Editing a minibinder against a MliC family protein

The target is a MliC family protein from Paludibaculum.

Target sequence: MLLASTLASATDLVVTLPGSKLLSRKVVQYSCDASAVKIGLPAVPFDVEYINGSGNNLATVPILGGLLIFANVSSASGARYAAQQYIWWEAKGSATLYLDSPAQKDKSVCQPVTRK

Starting binder: NDDDDDDDEVVEAGDVTLRFRRRPARALSSSSAAAVDAEGEGGYIDLEISFPPNSAAKAQAASLARTLLENGRGLSEANKAALRRFLARIDRLP

This is the structural model for those sequences.
């Protein structure tokens, strides 16, 4: 392995989160409605990875050709994840990506792809 | 043997790398406040965020840091201060 990893790769930020549970990583594949591309989701089924157990759960969602890291936030119902202007809201077996702004009405409803 | 102890969980999202390291509660015993704060949780996990010096990775790391600062659960004031310092520093990076 190259020695270049001995320097800047140390750590740029460390956050100590409450939690002692073994982390779990779960991948769910979603297929979304026709609005997906308009809001930045892929037109074909895609994977979302949930990383749970730190007390501040995370999800990775592909948006605009990149992978964006969402962090769990408070929600009255379901699981709500935020990354800048986006909200990924998981409830009742489906997930919705929308913008966190009343002026923006775009959203896409996504369903898990069921495997045999 | 490359990994010799507790498995760090590593998540890669683009050029940003997240590394989760579990910290036993005893390792935090130097802080009596940690015992009180951790009473419902039973320990701590260090989330290490690494990224190369490019604008996309910088923006994603900043986005995650800001979301945690504004919405994170159970963050100490020291963690919040570290997040604020990080965000202030990242605004100066090219």
């Amino acid at each position: 392995m190259l020695l270049a990893s001995t320097l800047a790769s140390a750590t740029d930020l460390v956050v100590t989160l409450p939690g002692s549970k073994l982390l779990s990583r779960k991948v769910v594949q979603y297929s979304c409605d026709a609005s997906a591309v308009k809001i930045g989701l892929p037109a074909v089924p895609f994977d979302v990875e949930y990383i749970n157990g730190s007390g501040n759960n995370l999800a990775t969602v592909p948006i605009l050709g990149g992978l964006l890291i969402f962090a769990n936030v408070s929600s009255a119902s379901g699981a709500r994840y935020a990354a800048q202007q986006y909200i990924w809201w998981e409830a009742k077996g489906s997930a919705t990506l929308y913008l966190d702004s009343p002026a923006q009405k775009d959203k896409s409803v996504c369903q898990p792809v069921t495997r045999k | 043997n490359d990994d010799d102890d507790d498995d760090d969980e590593v998540v890669e999202a683009g050029d940003v790398t997240l590394r989760f390291r579990r910290r036993p509660a005893r390792a935090l015993s130097s802080s009596s406040a940690a015992a009180v704060d951790a009473e419902g949780e039973g320990g701590y996990i260090d989330l290490e965020i690494s990224f190369p010096p490019n604008s996309a990775a910088k923006a994603q790391a900043a986005s995650l840091a800001r979301t945690l600062l504004e919405n994170g659960r159970g963050l100490s004031e020291a963690n919040k201060a570290a997040l604020r310092r990080f965000l202030a520093r990242i605004d100066r990076l090219p």

All structures and binding effects here are computed predictions, not laboratory measurements.

Round 1 changes the binder's serine 63 to glutamate and leucine 83 to alanine, giving a poorer predicted binder. Ser63 hydrogen-bonds to the backbone of target Gln84, whereas Glu63 only rests against that residue. Ala83 gives up most of leucine's contact with target Leu13 and Val15. Either loss could be responsible, and the starting design remains the running best.

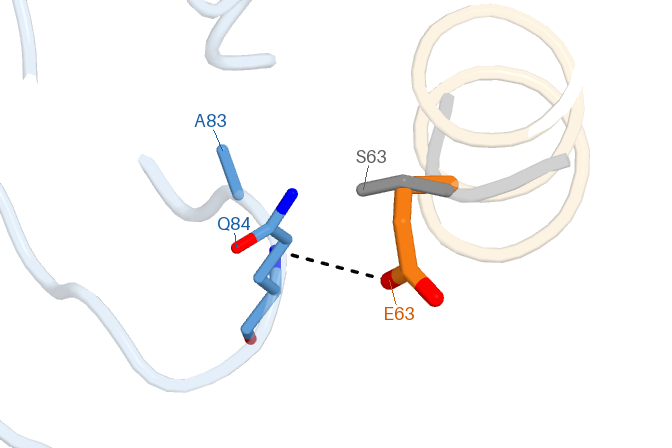
Serine 63 to glutamate beside target Ala83 and Gln84, with the old side chain gray, the new one orange and target residues blue. In every panel, a dashed line is a polar contact in that particular model; some don't hold up in repeat predictions, and the text doesn't count them.

Round 2 changes valine 10 to glutamate and alanine 13 to isoleucine, and computed binding goes down. On the binder's first strand, position 10 loses its backbone hydrogen bond to target Arg25. Ile13 keeps alanine's contacts with target Leu67 and Ile69 and reaches Thr60, possibly crowding that surface.

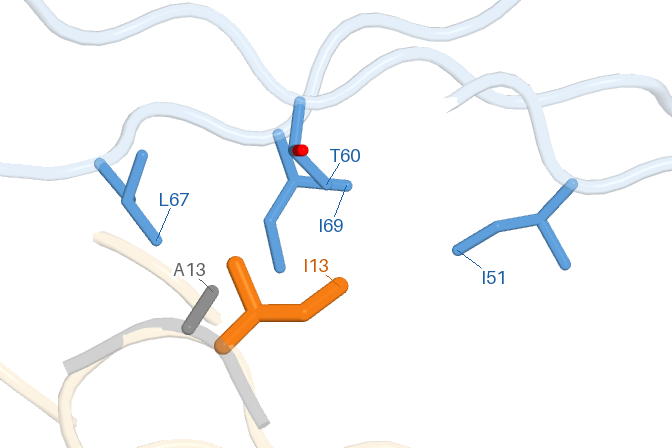
Alanine 13 to isoleucine near target Thr60, Leu67 and Ile69.

In round 3, leucine 18 to valine and threonine 67 to aspartate leave predicted binding about the same. Val18 still meets target Ile69, while Asp67 loosens the contact with target Ala71. The binder shifts, and contacts gained elsewhere may offset those lost. Neither edit is kept.

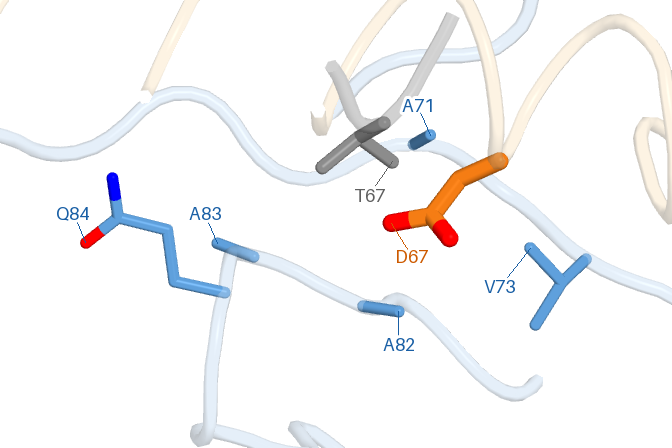
Threonine 67 to aspartate near target Ala71, Val73 and Ala82.

Round 4 changes glycine 42 to asparagine, with little effect on the modelled interaction. This loop position only grazes target Ser20 before and has no lasting partner after. Glycine stays.

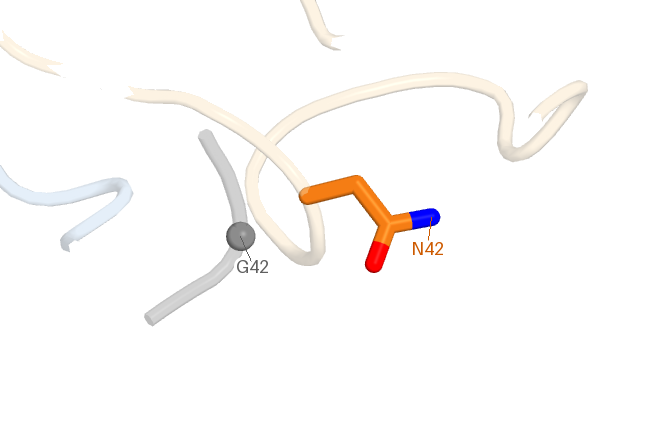
Glycine 42 to asparagine, with the old binder overlaid on the new pose.

Round 5 pairs valine 10 to glutamate with aspartate 46 to isoleucine, and computed binding holds level. Ile46 cannot make aspartate's hydrogen bond to target Thr16, which therefore seems dispensable. Glu10 keeps the backbone bond to target Arg25 this time, hinting that Ile13 is the liability in round 2. Neither edit is adopted.

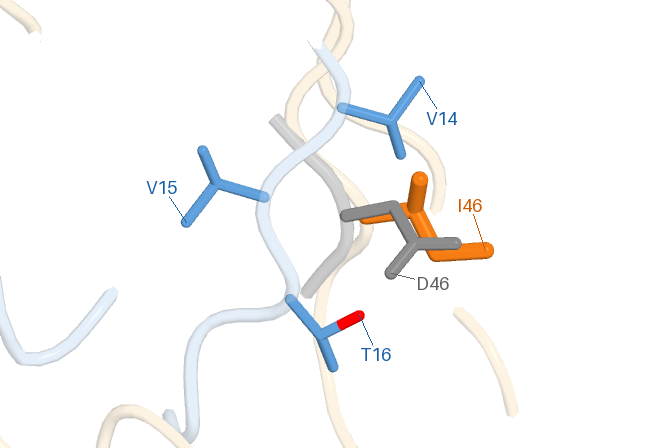
Aspartate 46 to isoleucine beside target Val14, Val15 and Thr16.

Round 6 changes proline 52 to arginine, which is predicted to stabilize the complex. Proline has no steady partner in this loop, while arginine brushes target Ser9 and Asp12. A positive charge near aspartate may help, as may a freer backbone, though such light contacts settle little. Arg52 joins the running best.

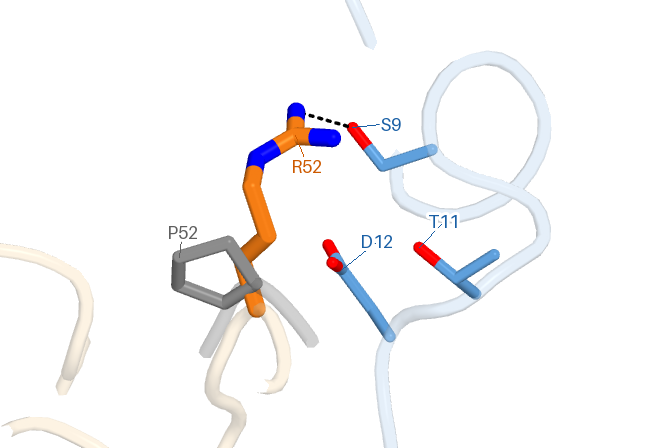
Proline 52 to arginine near target Ser9, Thr11 and Asp12, with the old binder overlaid on the new pose.

With serine 63 to leucine and asparagine 79 to isoleucine in round 7, the modelled interaction gets much weaker. Like glutamate earlier, Leu63 touches target Gln84 but cannot donate serine's hydrogen bond. Position 79 trades light contact with target Leu17 and Pro18 for light contact with Val15 and Thr16. The missing hydroxyl is a plausible cause, but it is not tested alone.

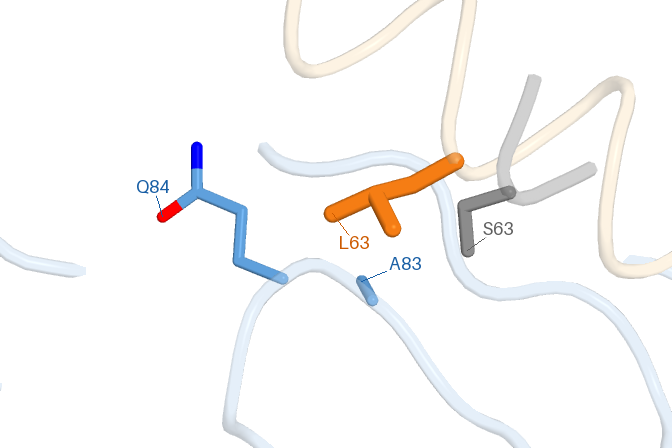
Serine 63 to leucine beside target Ala83 and Gln84.

Round 8 changes aspartate 7 to glutamate and alanine 59 to arginine, producing a better predicted binder. On the third helix, the long arginine lies against target Gln84, which alanine hardly reaches. Position 7 has no steady contact in either form, so the structure points to Arg59 without proving it. Both edits carry forward.

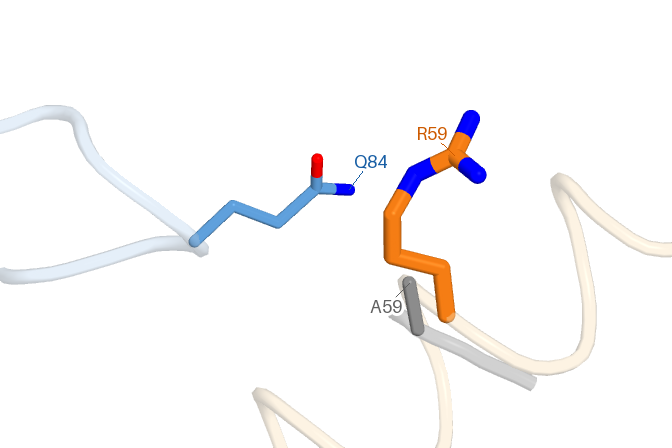
Alanine 59 to arginine beside target Gln84.

Round 9 tries leucine 75 to alanine and leucine 83 to phenylalanine, and the design is less likely to bind, by the model. Position 75 loses a faint contact with target Ser54. Leu83 now sits against target Leu17 in the running best, whereas Phe83 meets target Leu13 and Val15 instead. Leucine may fit here better than either a smaller or a larger side chain.

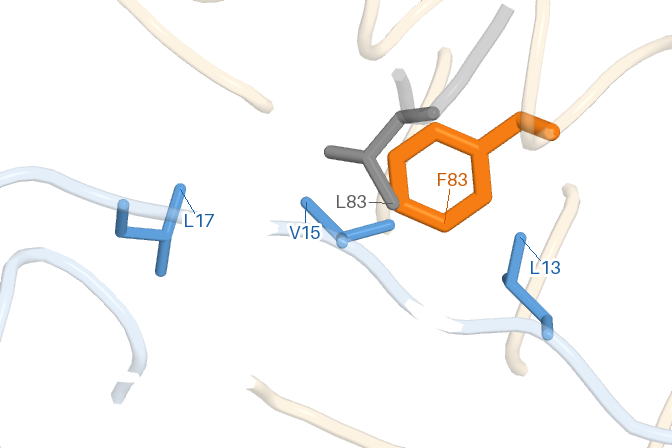
Leucine 83 to phenylalanine near target Leu13, Val15 and Leu17.

In round 10, glutamate 48 to valine is predicted to destabilize the complex. This third-strand position keeps its contact with target Val14 and adds Asp12, so local packing does not explain the result. Elsewhere, binder Pro53 parts from target Thr11, and binder Leu68 from target Asn56.

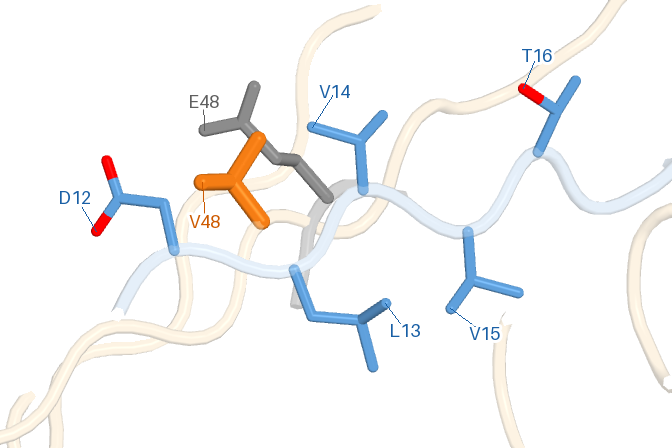
Glutamate 48 to valine near target Asp12 and Val14.

Round 11 changes phenylalanine 51 to tyrosine, and computed binding drops. Phe51 both presses against target Leu13 and pairs with its backbone. Tyr51 loses these contacts and lies against target Asp12. The only chemical difference is a hydroxyl, which probably suits this nonpolar spot poorly.

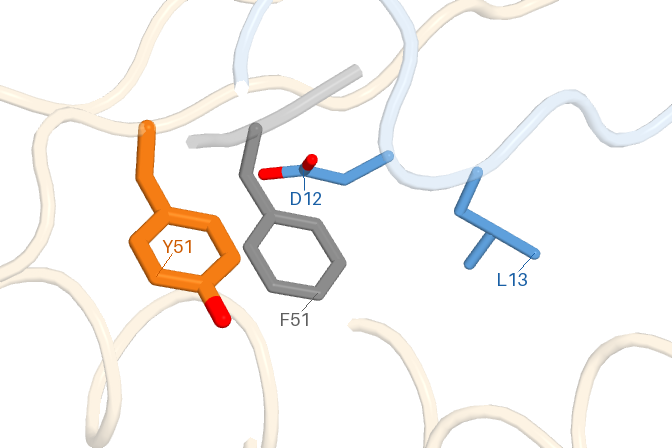
Phenylalanine 51 to tyrosine beside target Asp12 and Leu13.

Round 12 combines leucine 18 to tryptophan with leucine 93 to arginine, making a far poorer predicted binder. Trp18 keeps target Ile69 and adds Leu58, while Arg93 abandons leucine's contact with target Leu13. Excess bulk at 18, lost nonpolar cover at 93, or both could account for this.

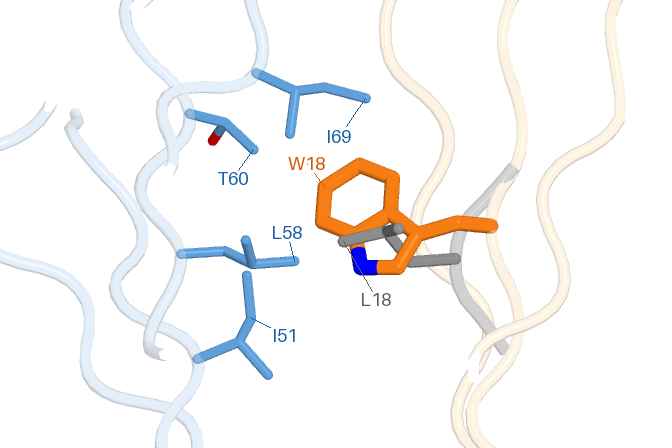
Leucine 18 to tryptophan near target Ile51, Leu58 and Ile69.

Round 13 changes arginine 73 to glutamine and arginine 89 to lysine, and predicted binding is essentially unchanged. Position 73 goes from loose contact to a backbone hydrogen bond with target Gly55, while Lys89 draws back from target Leu13. The effects may cancel, and both arginines stay.

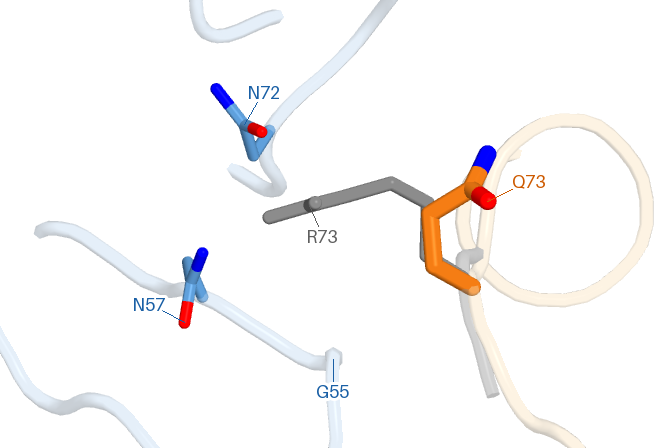
Arginine 73 to glutamine near target Gly55, Asn57 and Asn72.

After alanine 13 to tryptophan and isoleucine 90 to phenylalanine in round 14, computed binding falls sharply. Trp13 adds a hydrogen bond to target Glu49 and contacts with Ile51 and Thr60, while position 90 loses its slight touch on target Leu13. The binder shifts, separating its Glu9, Leu18 and Phe20 from interactions with target Arg25, Ile69 and Ile51, respectively. The large ring may win its contacts at its neighbors' expense.

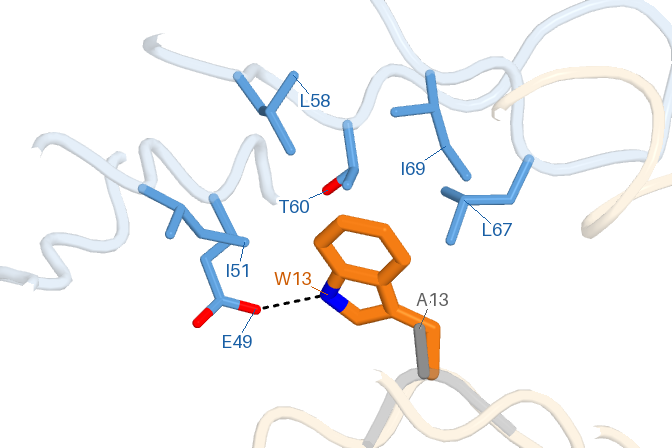
Alanine 13 to tryptophan near target Glu49, Ile51, Leu67 and Ile69, with the old binder overlaid on the new pose.

Round 15 changes glutamate 9 to valine and tyrosine 44 to alanine, and the modelled interaction gets stronger. Val9 gives up the salt bridge with target Arg25 but still lies against it and Leu23. Where Tyr44 only skims target Gly19 and Ser20, binder Ala44 and Ile45 both form backbone hydrogen bonds with that serine. Removing the ring may let the strands pair more closely, though the edits are not tested separately. Both enter the running best.

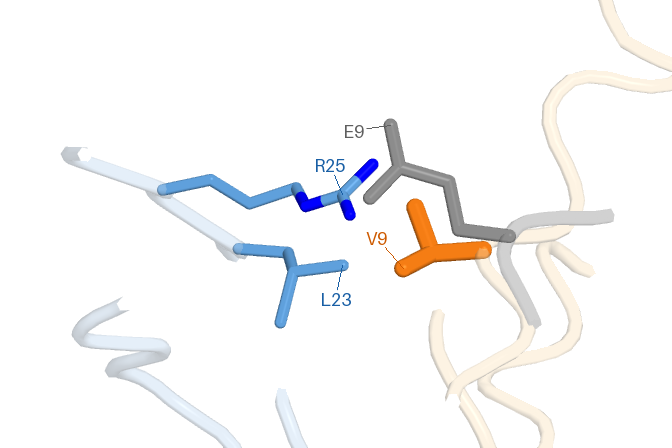
Glutamate 9 to valine beside target Leu23 and Arg25.

In round 16, aspartate 2 to asparagine and phenylalanine 51 to leucine make no clear difference to predicted binding. Position 2 stays free of the target. Leu51 preserves both the packing and the backbone bond with target Leu13, suggesting that nonpolar character matters more than a ring. The running best is unchanged.

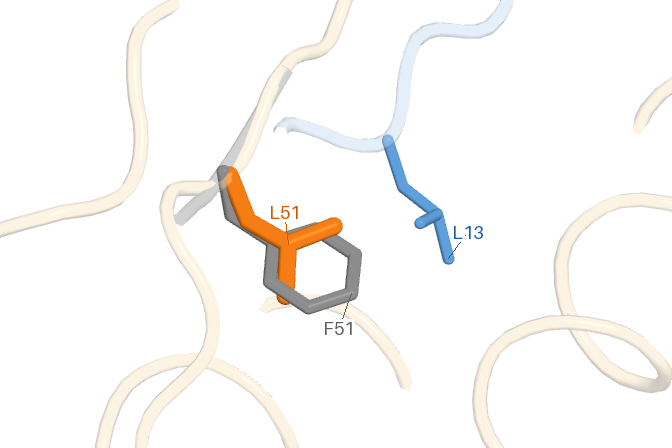
Phenylalanine 51 to leucine beside target Leu13.

Round 17 changes leucine 68 to methionine and arginine 73 to serine, giving a comparable predicted binder. Met68 meets target Asn56 as leucine does. Ser73 loses hydrogen bonds to target Gly55 and Asn72, but binder Leu75 and Asn71 pick up contacts with them, perhaps compensating. Neither edit is retained.

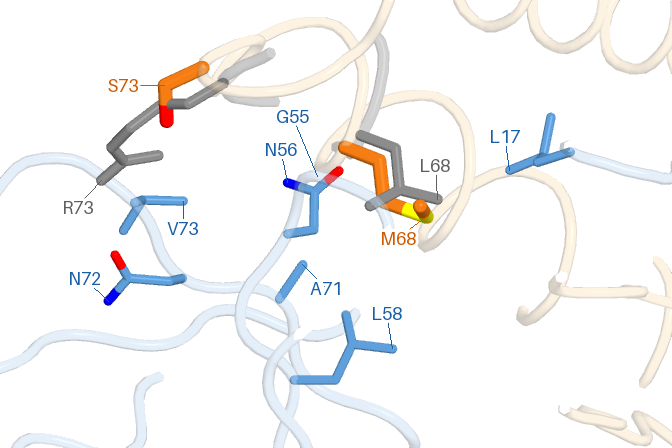
Leucine 68 to methionine and arginine 73 to serine near target Gly55, Asn56 and Asn72.

Round 18 changes arginine 52 to lysine and proline 53 to glycine, and the modelled interaction weakens. Arg52 forms a salt bridge with target Asp12 in the running best, which the shorter lysine fails to keep. Gly53 gains a backbone bond with target Thr11, while binder Arg59 leaves target Gln84. Reduced reach or a floppier loop may outweigh the new bond.

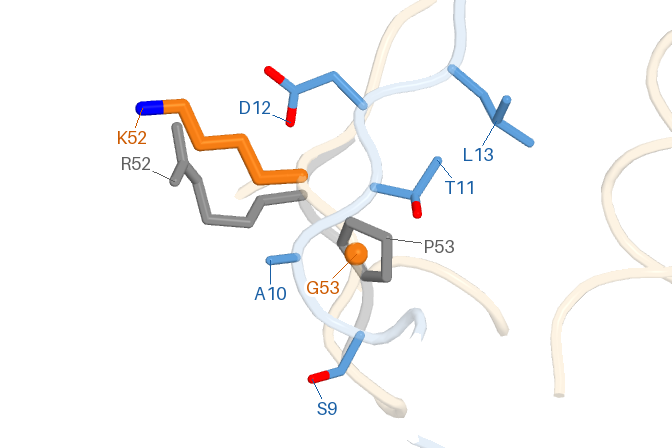
Arginine 52 to lysine and proline 53 to glycine near target Thr11 and Asp12.

The overall best is the design from round 15, a far better predicted binder than the start, with a confidently modelled interface. It carries Glu7, Val9, Ala44, Arg52 and Arg59.

Final binder: NDDDDDEDVVVEAGDVTLRFRRRPARALSSSSAAAVDAEGEGGAIDLEISFRPNSAAKRQAASLARTLLENGRGLSEANKAALRRFLARIDRLP

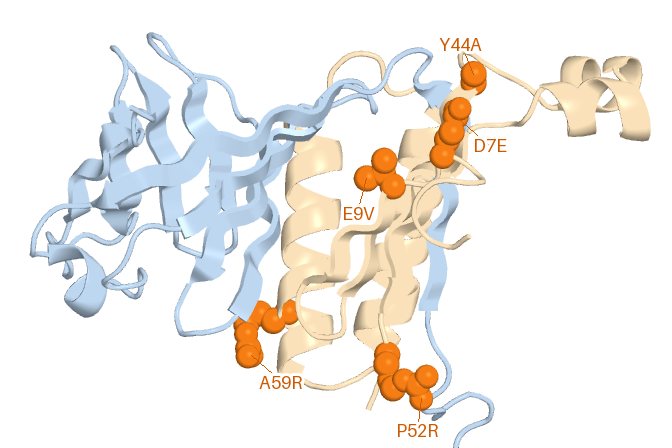
The final complex, with the target pale blue, the binder pale orange and side chains that differ from the start as orange spheres.

The predictions favor a binder whose third strand, from Ala44 to Phe51, pairs backbone to backbone with the target strand spanning Leu13 to Ser20. Nonpolar side chains surround this pairing: binder Leu83, Phe86 and Leu93 cover target Leu13, Val15 and Leu17, while binder Ala13, Leu18, Phe20 and Leu64 cover target Ile51, Leu67 and Ile69.

Single edits support arginine at binder position 52, near target Asp12, and glutamate over valine at 48. They also favor phenylalanine over tyrosine at 51, where leucine appears acceptable too. Paired edits suggest, less firmly, valine at 9, a small residue at 44, leucine at 83, and arginine at 59 alongside a hydrogen-bonding serine at 63, both facing target Gln84. Binder positions 42, 46 and 73 look tolerant. The models argue against bulk at 13 or 18, losing the hydroxyl at 63 and putting charge at 93. An added contact is no guarantee of better predicted binding, especially when it displaces contacts already in place.